Q: The target is the Por secretion system C-terminal sorting domain-containing protein from Catalinimonas alkaloidigena, possibly just one domain of it.

Target sequence: MIMQLMKKIIHIFIVSLFAFGMWGEAAAVRAQDRGEVSLRRDERSVSSVQSGVHIYPNPIVGKAVIEYTLAPEVREAKVMIFNILGNLTKEIALSQYDTKVDLPANELSAGVYFYSLYLDGVRQDTKRLVVK

Starting binder: SRAEEIVKLIFKEIAKEAKKNSESKDEDGFNDRDKVLMVETLLEYLAEKLDGEAAEQVKEILELFKKYAEEFLENGPESIFGEDFFNQ

A model of the two together, with the target as the first chain:
């Protein structure tokens, strides 16, 4: 569903910008994202001691770590990572016995991603992730 | 303006997707705040990858999108179905 939304937005831009001439060369998005998204800001985590997740460093250069806290009643937890179009690219199970797990970032192409913590099948907040 | 019309279309698409989500409740659905973040991120990506007039148009759209995103999130989809959403 989200992937169809993102594609529709891209279609809106293609149609709208094309109507004013061809914006020079067709800048087809190649998925080869070498630039970084310069939106810096992030957020003020509402430091709840319930459950949360954070991936660092962000941007990722080389190795990365998923750091998390799970409330005691959580039975299953995972992080799902989506590409900029909203396609699932990676799913990492989280253990109640740990607070950190390595992210195999070498398996992710450079680009912009989103990730969400899932607790017992319920998605929590979504955050941005940049891989270089 | 044209940028306002495009932003209006973007929010209409987000609202359409949110309506689908409310029918399914959390199954495969991102909430409205997530959708706004993801669309904002896509706009920023496009603004960086494009150049010339296209990049400037996307940047204008991005600014308007960010300006009205708070209103959309606080007041819900009804705020964009009224033509007053962009009239303040």
């Amino acid at each position: 569903m989200i992937m169809q939304l993102m594609k529709k937005i891209i279609h809106i831009f293609i149609v709208s910008l094309f109507a004013f001439g061809m914006w020079g060369e067709a800048a087809a998005v190649r998925a080869q994202d070498r630039g970084e998204v310069s939106l810096r800001r992030d957020e003020r985590s509402v430091s709840s001691v319930q459950s949360g997740v954070h991936i660092y460093p962000n941007p990722i250069v080389g190795k990365a770590v998923i750091e998390y806290t799970l409330a005691p009643e959580v039975r299953e937890a995972k992080v799902m990572i989506f590409n900029i179009l909203g396609n699932l690219t990676k799913e990492i199970a989280l253990s109640q016995y740990d607070t950190k797990v390595d992210l195999p970032a070498n398996e992710l192409s450079a680009g912009v991603y989103f990730y969400s913590l899932y607790l017992d099948g319920v998605r929590q907040d979504t955050k941005r992730l940049v891989v270089k | 303006s044209r940028a306002e019309e495009i932003v209006k279309l973007i929010f209409k698409e987000i609202a359409k997707e949110a309506k689908k989500n409310s029918e399914s409740k959390d199954e495969d659905g991102f909430n409205d705040r997530d959708k706004v973040l993801m669309v904002e991120t896509l706009l920023e990506y496009l603004a960086e990858k494009l150049d010339g007039e296209a990049a400037e148009q996307v940047k204008e759209i991005l600014e308007l999108f960010k300006k009205y995103a708070e209103e959309f999130l606080e007041n819900g989809p009804e705020s964009i179905f009224g033509e007053d959403f962009f009239n303040q």

A: Every structure here, and every effect of a sequence change, is computed rather than measured.

Q: Does R2K/T41E/L42F/A54Y reduce binding to the target?

A: Yes, sharply, by prediction, and no reliable pose remains. In the starting design, our reference, binder L42 nestles among target M6, I9, I10 and I84, while T41 hydrogen-bonds to target R128. Phenylalanine may crowd that hydrophobic cluster, though any of the four swaps could be responsible.

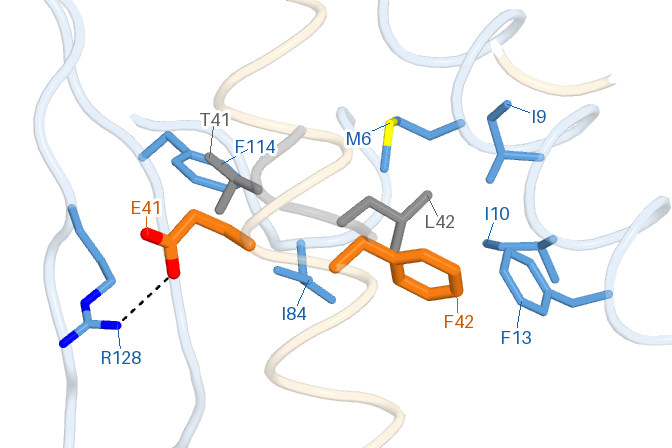
L42F and T41E near target M6, I9, I84 and R128, with old side chains gray, new ones orange and target residues blue. Each close-up shows one of several predicted models, with close polar atoms joined by dashes; the discussion ignores those that don't recur across predictions.

Q: For binding, is I10M an upgrade or a downgrade?

A: Neither; a predicted sideways move, so the reference stays. Binder I10, in helix 1, lies against target I9 and F13. Methionine reaches I9 and I12 in a shifted pose, apparently trading one hydrophobic contact for another.

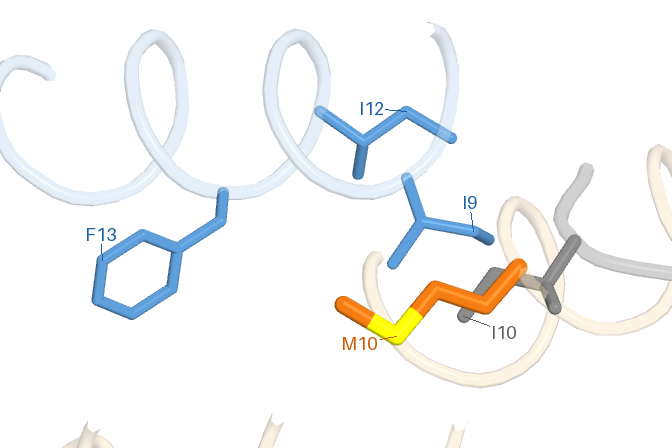
I10M beside target I9, I12 and F13.

Q: Predict the consequence of R2D/G29F/D34E/K49F for target engagement.

A: Probably far weaker engagement, with no dependable pose. Binder D34, in helix 2, hydrogen-bonds to target T126, including its backbone. The longer glutamate could spoil that geometry, but it isn't tested alone.

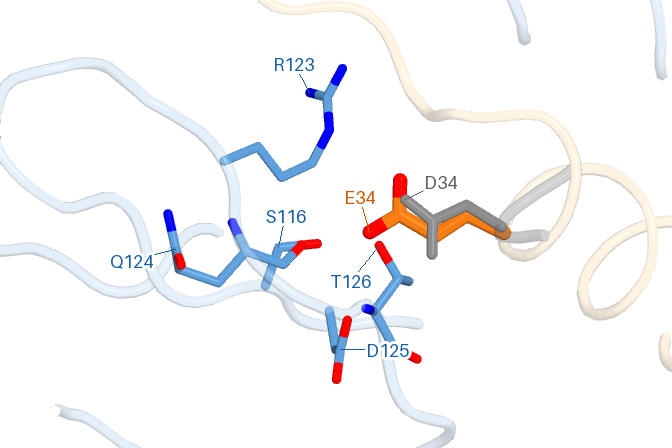
D34E overlaid on the reference pose, near target R123 and T126.

Q: Hypothetically, would R2T/F30D/L37Q/L46V make binding worse or better?

A: Much worse, the prediction says, and the placement becomes uncertain. Binder loop residue F30 rests on target I2, F82 and R123, L37 on target R128, and L46 on target F13. Making these side chains polar or smaller plausibly strips away packing in several places.

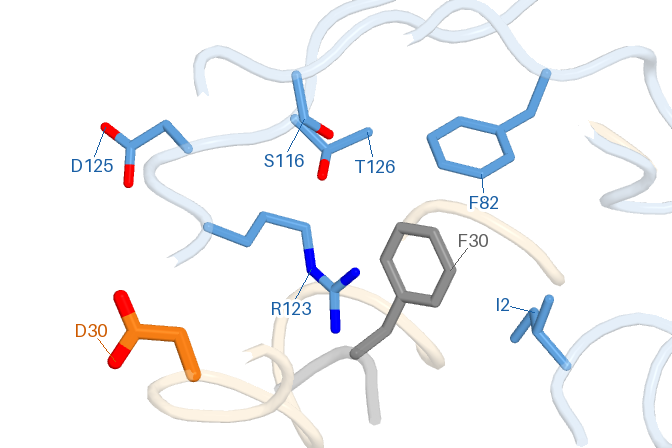
F30D overlaid on the reference pose, near target I2, F82 and R123.

Q: Is R2F/A3K/G29A/K35L worth it?

A: Probably not; binding is predicted to fall. The pose shifts, with binder F2 meeting target F20 as arginine did, K3 grazing it, and A29 keeping the backbone hydrogen bond to target R123. Binder K35 lay against target L5, which leucine only brushes. That loosening might outweigh a new contact between binder L9 and target I12.

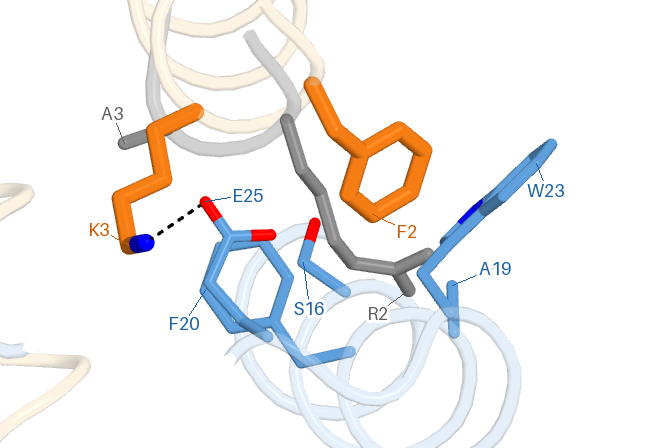
R2F and A3K near target F20 and W23, with the old binder overlaid on the new pose.

Q: Does E13Y/M38Q/E48D/Q57Y reduce binding?

A: Yes, a large drop is predicted, with no trustworthy pose. Binder M38 sits against target I2, M6 and F114, an oily setting that would suit polar glutamine poorly. The other three positions have little or no contact, making M38Q the natural suspect, though unproven.

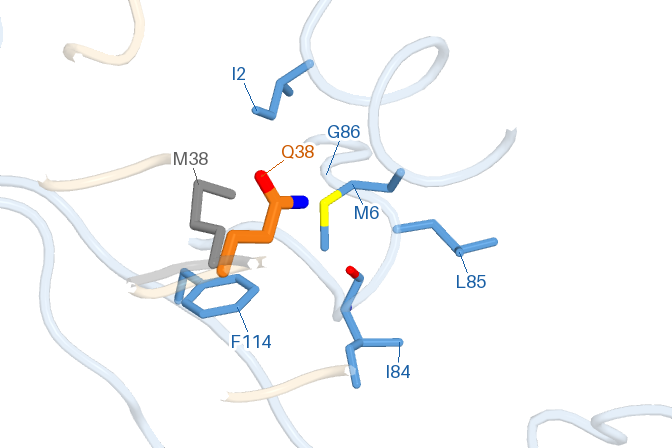
M38Q overlaid on the reference pose, near target I2, M6 and F114.

Q: Is F30L/K35L/A54Y/E60K an upgrade or a downgrade?

A: A steep predicted downgrade, again without a settled pose. Leucine at binder position 30 may not span target I2, F82 and R123 as the aromatic ring does. Binder K35, against target L5, changes too, so the cause is unresolved.

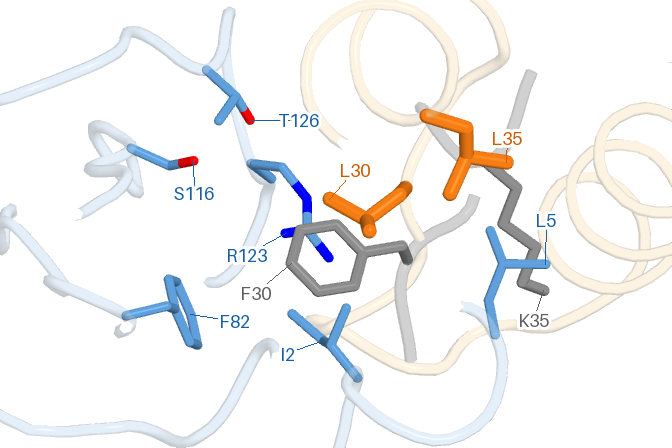
F30L and K35L near target I2, L5, F82 and R123.

Q: Predict the consequence of R2F/I10M/A54K/V58G.

A: Probably much stronger engagement, and this becomes the reference. Where binder R2 met only target F20, F2 spreads across S16, A19, F20 and W23. Binder M10 adds target I12 to I9 and F13. In helix 3, K54 only skims target L17, and G58 gives up valine's packing on target F13.

The pose shifts, bringing binder L43, L46 and L50 onto target I9, I10 and L17, respectively. Losing the valine may let the helices settle together. No swap earns sole credit: I10M was neutral alone, and R2F also appeared in a losing combination.

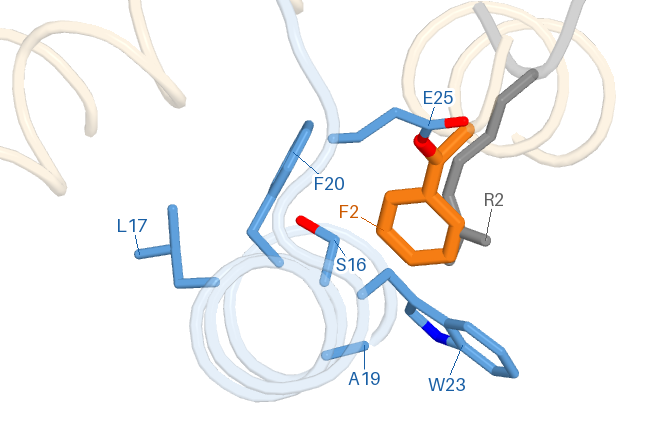
R2F beside target S16, A19, F20 and W23.

Q: Would I6V make binding worse or better?

A: Neither, as modelled, so it isn't kept. Both side chains at this helix 1 position touch target S16, suggesting that isoleucine's extra carbon adds little.

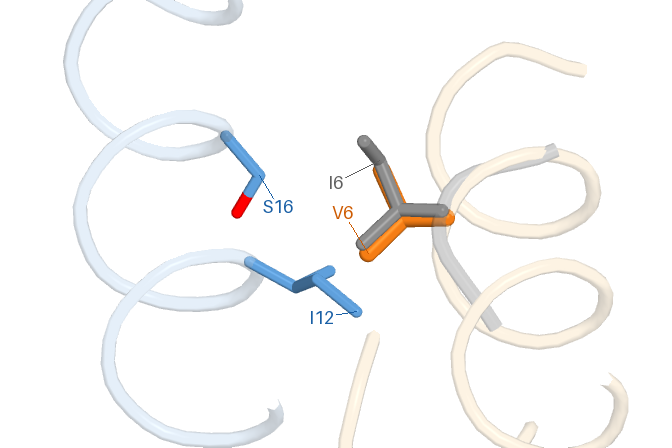
I6V near target I12 and S16.

Q: What about G29L/E40H/T41I/I61V? Worth it?

A: Probably not; a fall in binding is expected. Binder position 40 moves from target R40 to L39, losing a potentially favorable pairing of opposite charges. Binder L29, I41 and V61 keep their predecessors' partners, and binder D28 even gains a salt bridge to target R123. The contacts don't clearly explain the loss.

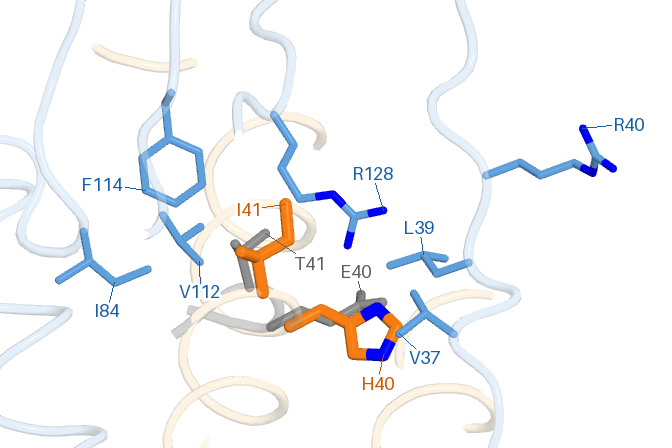
T41I and E40H near target L39, R40, F114 and R128.

Q: Does G29A reduce binding?

A: No, it is predicted to increase it, and becomes the reference. The binder loop's backbone hydrogen bond to target R123 persists in a shifted pose, so no new contact at this position explains the gain. Alanine may steady the loop by restricting its backbone, although larger residues here have appeared only in losing combinations.

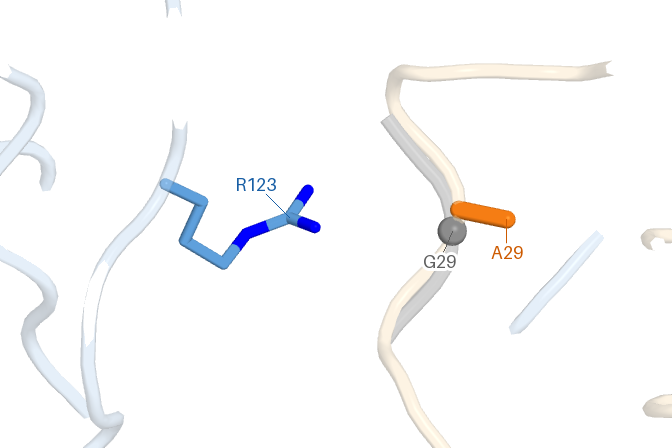
G29A beside target R123.

Q: Is L9K/A29K/K35L/K54F an upgrade or a downgrade?

A: A large predicted downgrade. Binder K9 still touches target I12, K29 keeps the backbone bond to target R123, and F54 sits more firmly on target L17. L35, like lysine, has only faint contact. But as the pose shifts, binder M38 leaves target M6, and D34 trades its bond to the target T126 backbone for a salt bridge with R123. The harm may lie in that displacement of helix 2.

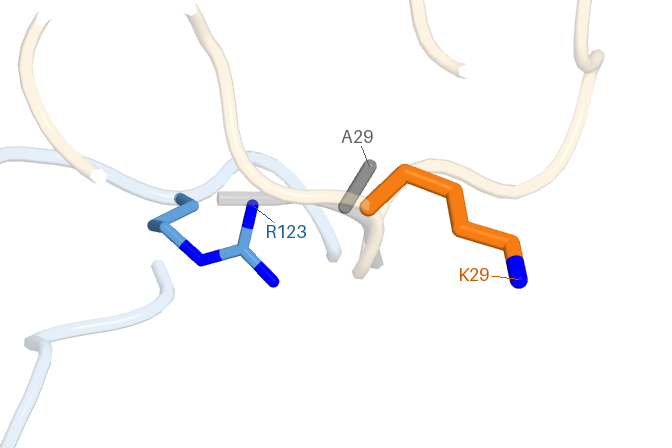
A29K near target R123, with the old binder overlaid on the new pose.

Q: Predict the consequence of L9A.

A: Probably no change in engagement, and the reference stands. Alanine hardly reaches target I12, where leucine packed, and binder D34 loses its bond to the target T126 backbone. Neither contact seems essential by itself.

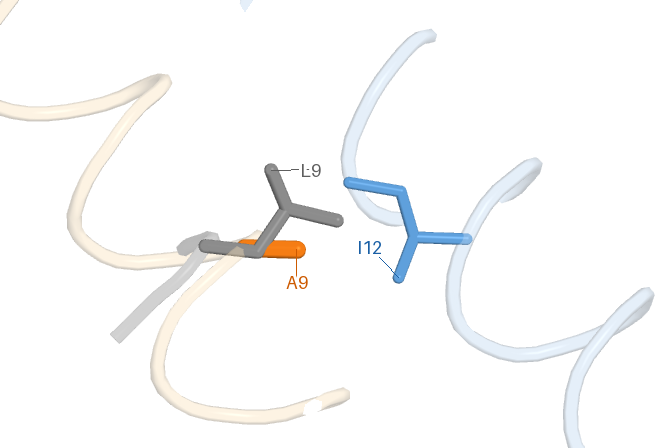
L9A beside target I12.

Q: Would M10L/R33Y/K35E/G58N make binding worse or better?

A: Far worse, by prediction, with no convincing pose. Branched leucine may not copy binder M10's reach across target I9, I12 and F13. Asparagine also puts polar bulk where binder G58 lies near target F13 and L17. These possibilities can't be separated from the other swaps.

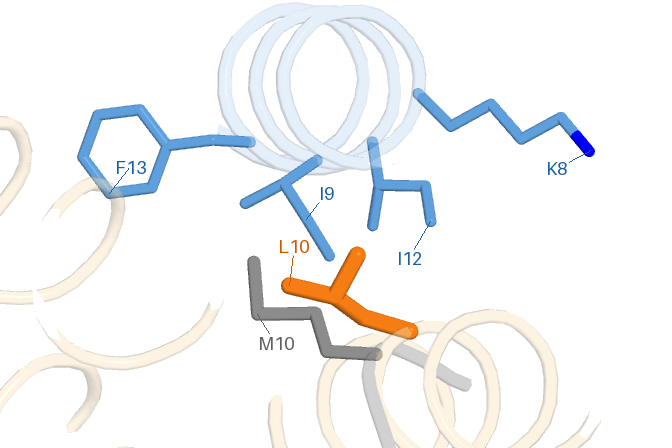
M10L overlaid on the reference pose, near target I9, I12 and F13.

Q: Is I6L/E17H/D28W/L43A worth it?

A: Probably not; binding is predicted to fall steeply. There are new contacts: binder L6 reaches target I12, H17 hydrogen-bonds to the target M1 backbone, and W28 meets target Y118. Yet trimming binder L43 forfeits its packing on target I9 and F13, and in the shifted pose binder M10 loses target I12 and I61 loses target F13. Gains at the edge seemingly can't repay losses in the center.

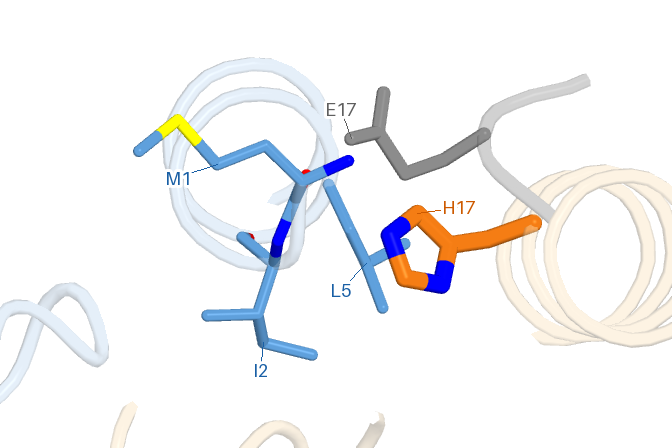
E17H near target M1, I2 and L5.

Q: Does K25G/L37F/K54A/G58A reduce binding?

A: Yes, heavily, in the prediction. Binder L37 rested on target R128, and phenylalanine adds F114, T126 and K127, but in a different pose altogether. Binder position 54 moves from target L17 to I10, A58 has no steady contact, and position 25 has none either way. The bulkier ring or the added methyl at 58 may disturb the original fit.

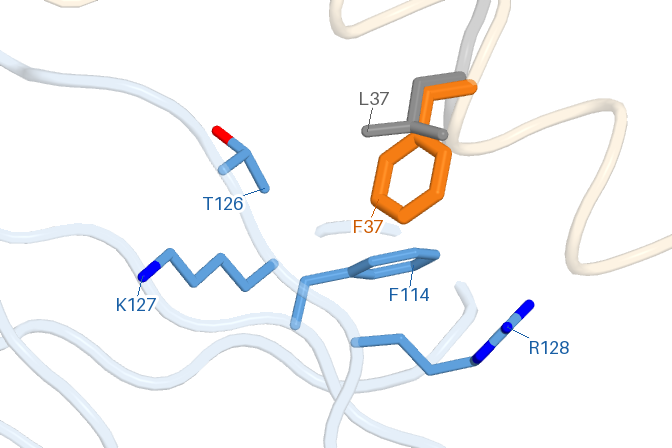
L37F near target F114, T126, K127 and R128, with the old binder overlaid on the new pose.

Q: Is L9V/D26L/E40L/L42T an upgrade or a downgrade?

A: A severe predicted downgrade, with no reliable placement. Binder D26 and E40 have no steady contacts in this reference, and L9 tolerated alanine. That points tentatively to L42T, which puts a small polar residue among target M6, I9, I10 and I84.

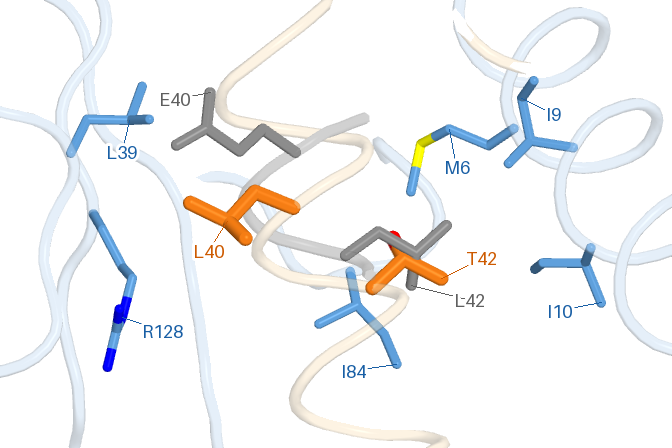
L42T and E40L near target M6, I9, I10, L39 and I84.

Q: Predict the consequence of K35L.

A: Probably weaker engagement, so lysine stays. Both residues only brush target I2 and L5, but the shift seen with L9K/A29K/K35L/K54F recurs: binder M38 leaves target M6, and D34 exchanges the target T126 backbone for R123. This swap is enough to cause that rearrangement, and may have contributed to the earlier losses that included it.

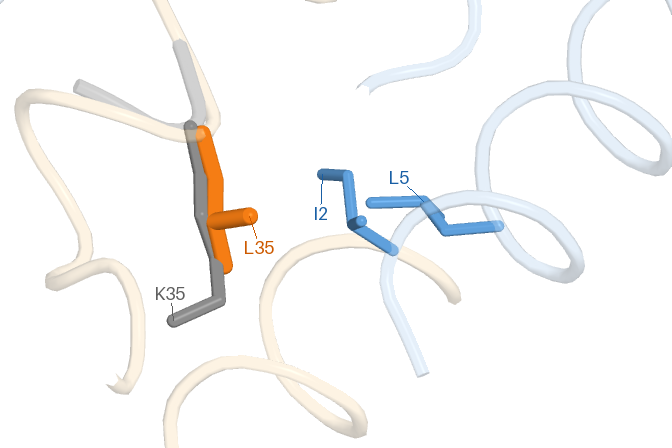
K35L near target I2 and L5, with the old binder overlaid on the new pose.

Q: Would I6V make the present reference worse or better at binding?

A: Neither, by prediction, and it isn't adopted. The pose shifts, but valine again keeps isoleucine's contact with target S16, suggesting some tolerance for size here.

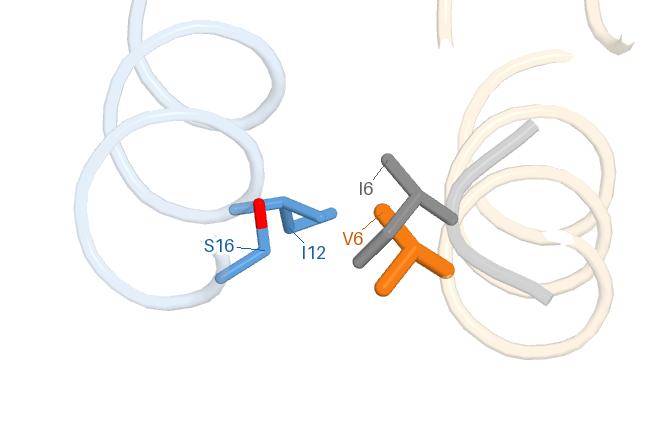
I6V beside target I12 and S16.

Q: Which design comes out best?

A: The one carrying R2F/I10M/G29A/A54K/V58G, with a confidently modelled interface and far better predicted binding than the start.

Final binder: SFAEEIVKLMFKEIAKEAKKNSESKDEDAFNDRDKVLMVETLLEYLAEKLDGEKAEQGKEILELFKKYAEEFLENGPESIFGEDFFNQ

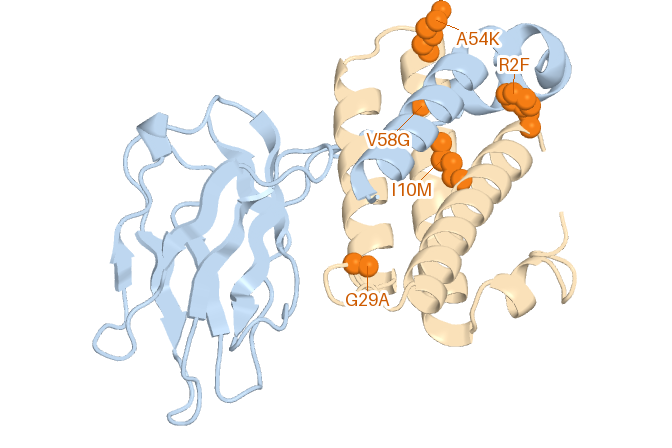
The final complex, with the target pale blue, the binder pale orange and side chains that differ from the start as orange spheres.

Q: What does this target want from a binder?

A: The predictions favor broad hydrophobic coverage of the target's N-terminal helix. Binder M38, V39, L42, L43 and L46 line its stretch from I2 to F13, supported by M10 and I61. The best design caps target A19 and F20 with aromatic F2 and has just a glycine at 58, though these arrived together.

Beside the target's strands and loops, the predictions favor alanine over glycine at binder position 29, whose backbone bonds to target R123. They also favor keeping aromatic F30 against target I2 and F82, the short acid D34 at target T126, and L37, T41 and the salt-bridging E44 around target R128.

Binder positions 6 and 9 tolerate smaller hydrophobic residues. Leucine in place of K35 is disfavored even alone. On the weaker evidence of combined swaps, the predictions also argue against polar residues at binder positions 30, 38 and 42, shrinking L43 or L46, and aromatic bulk at 37 or 42.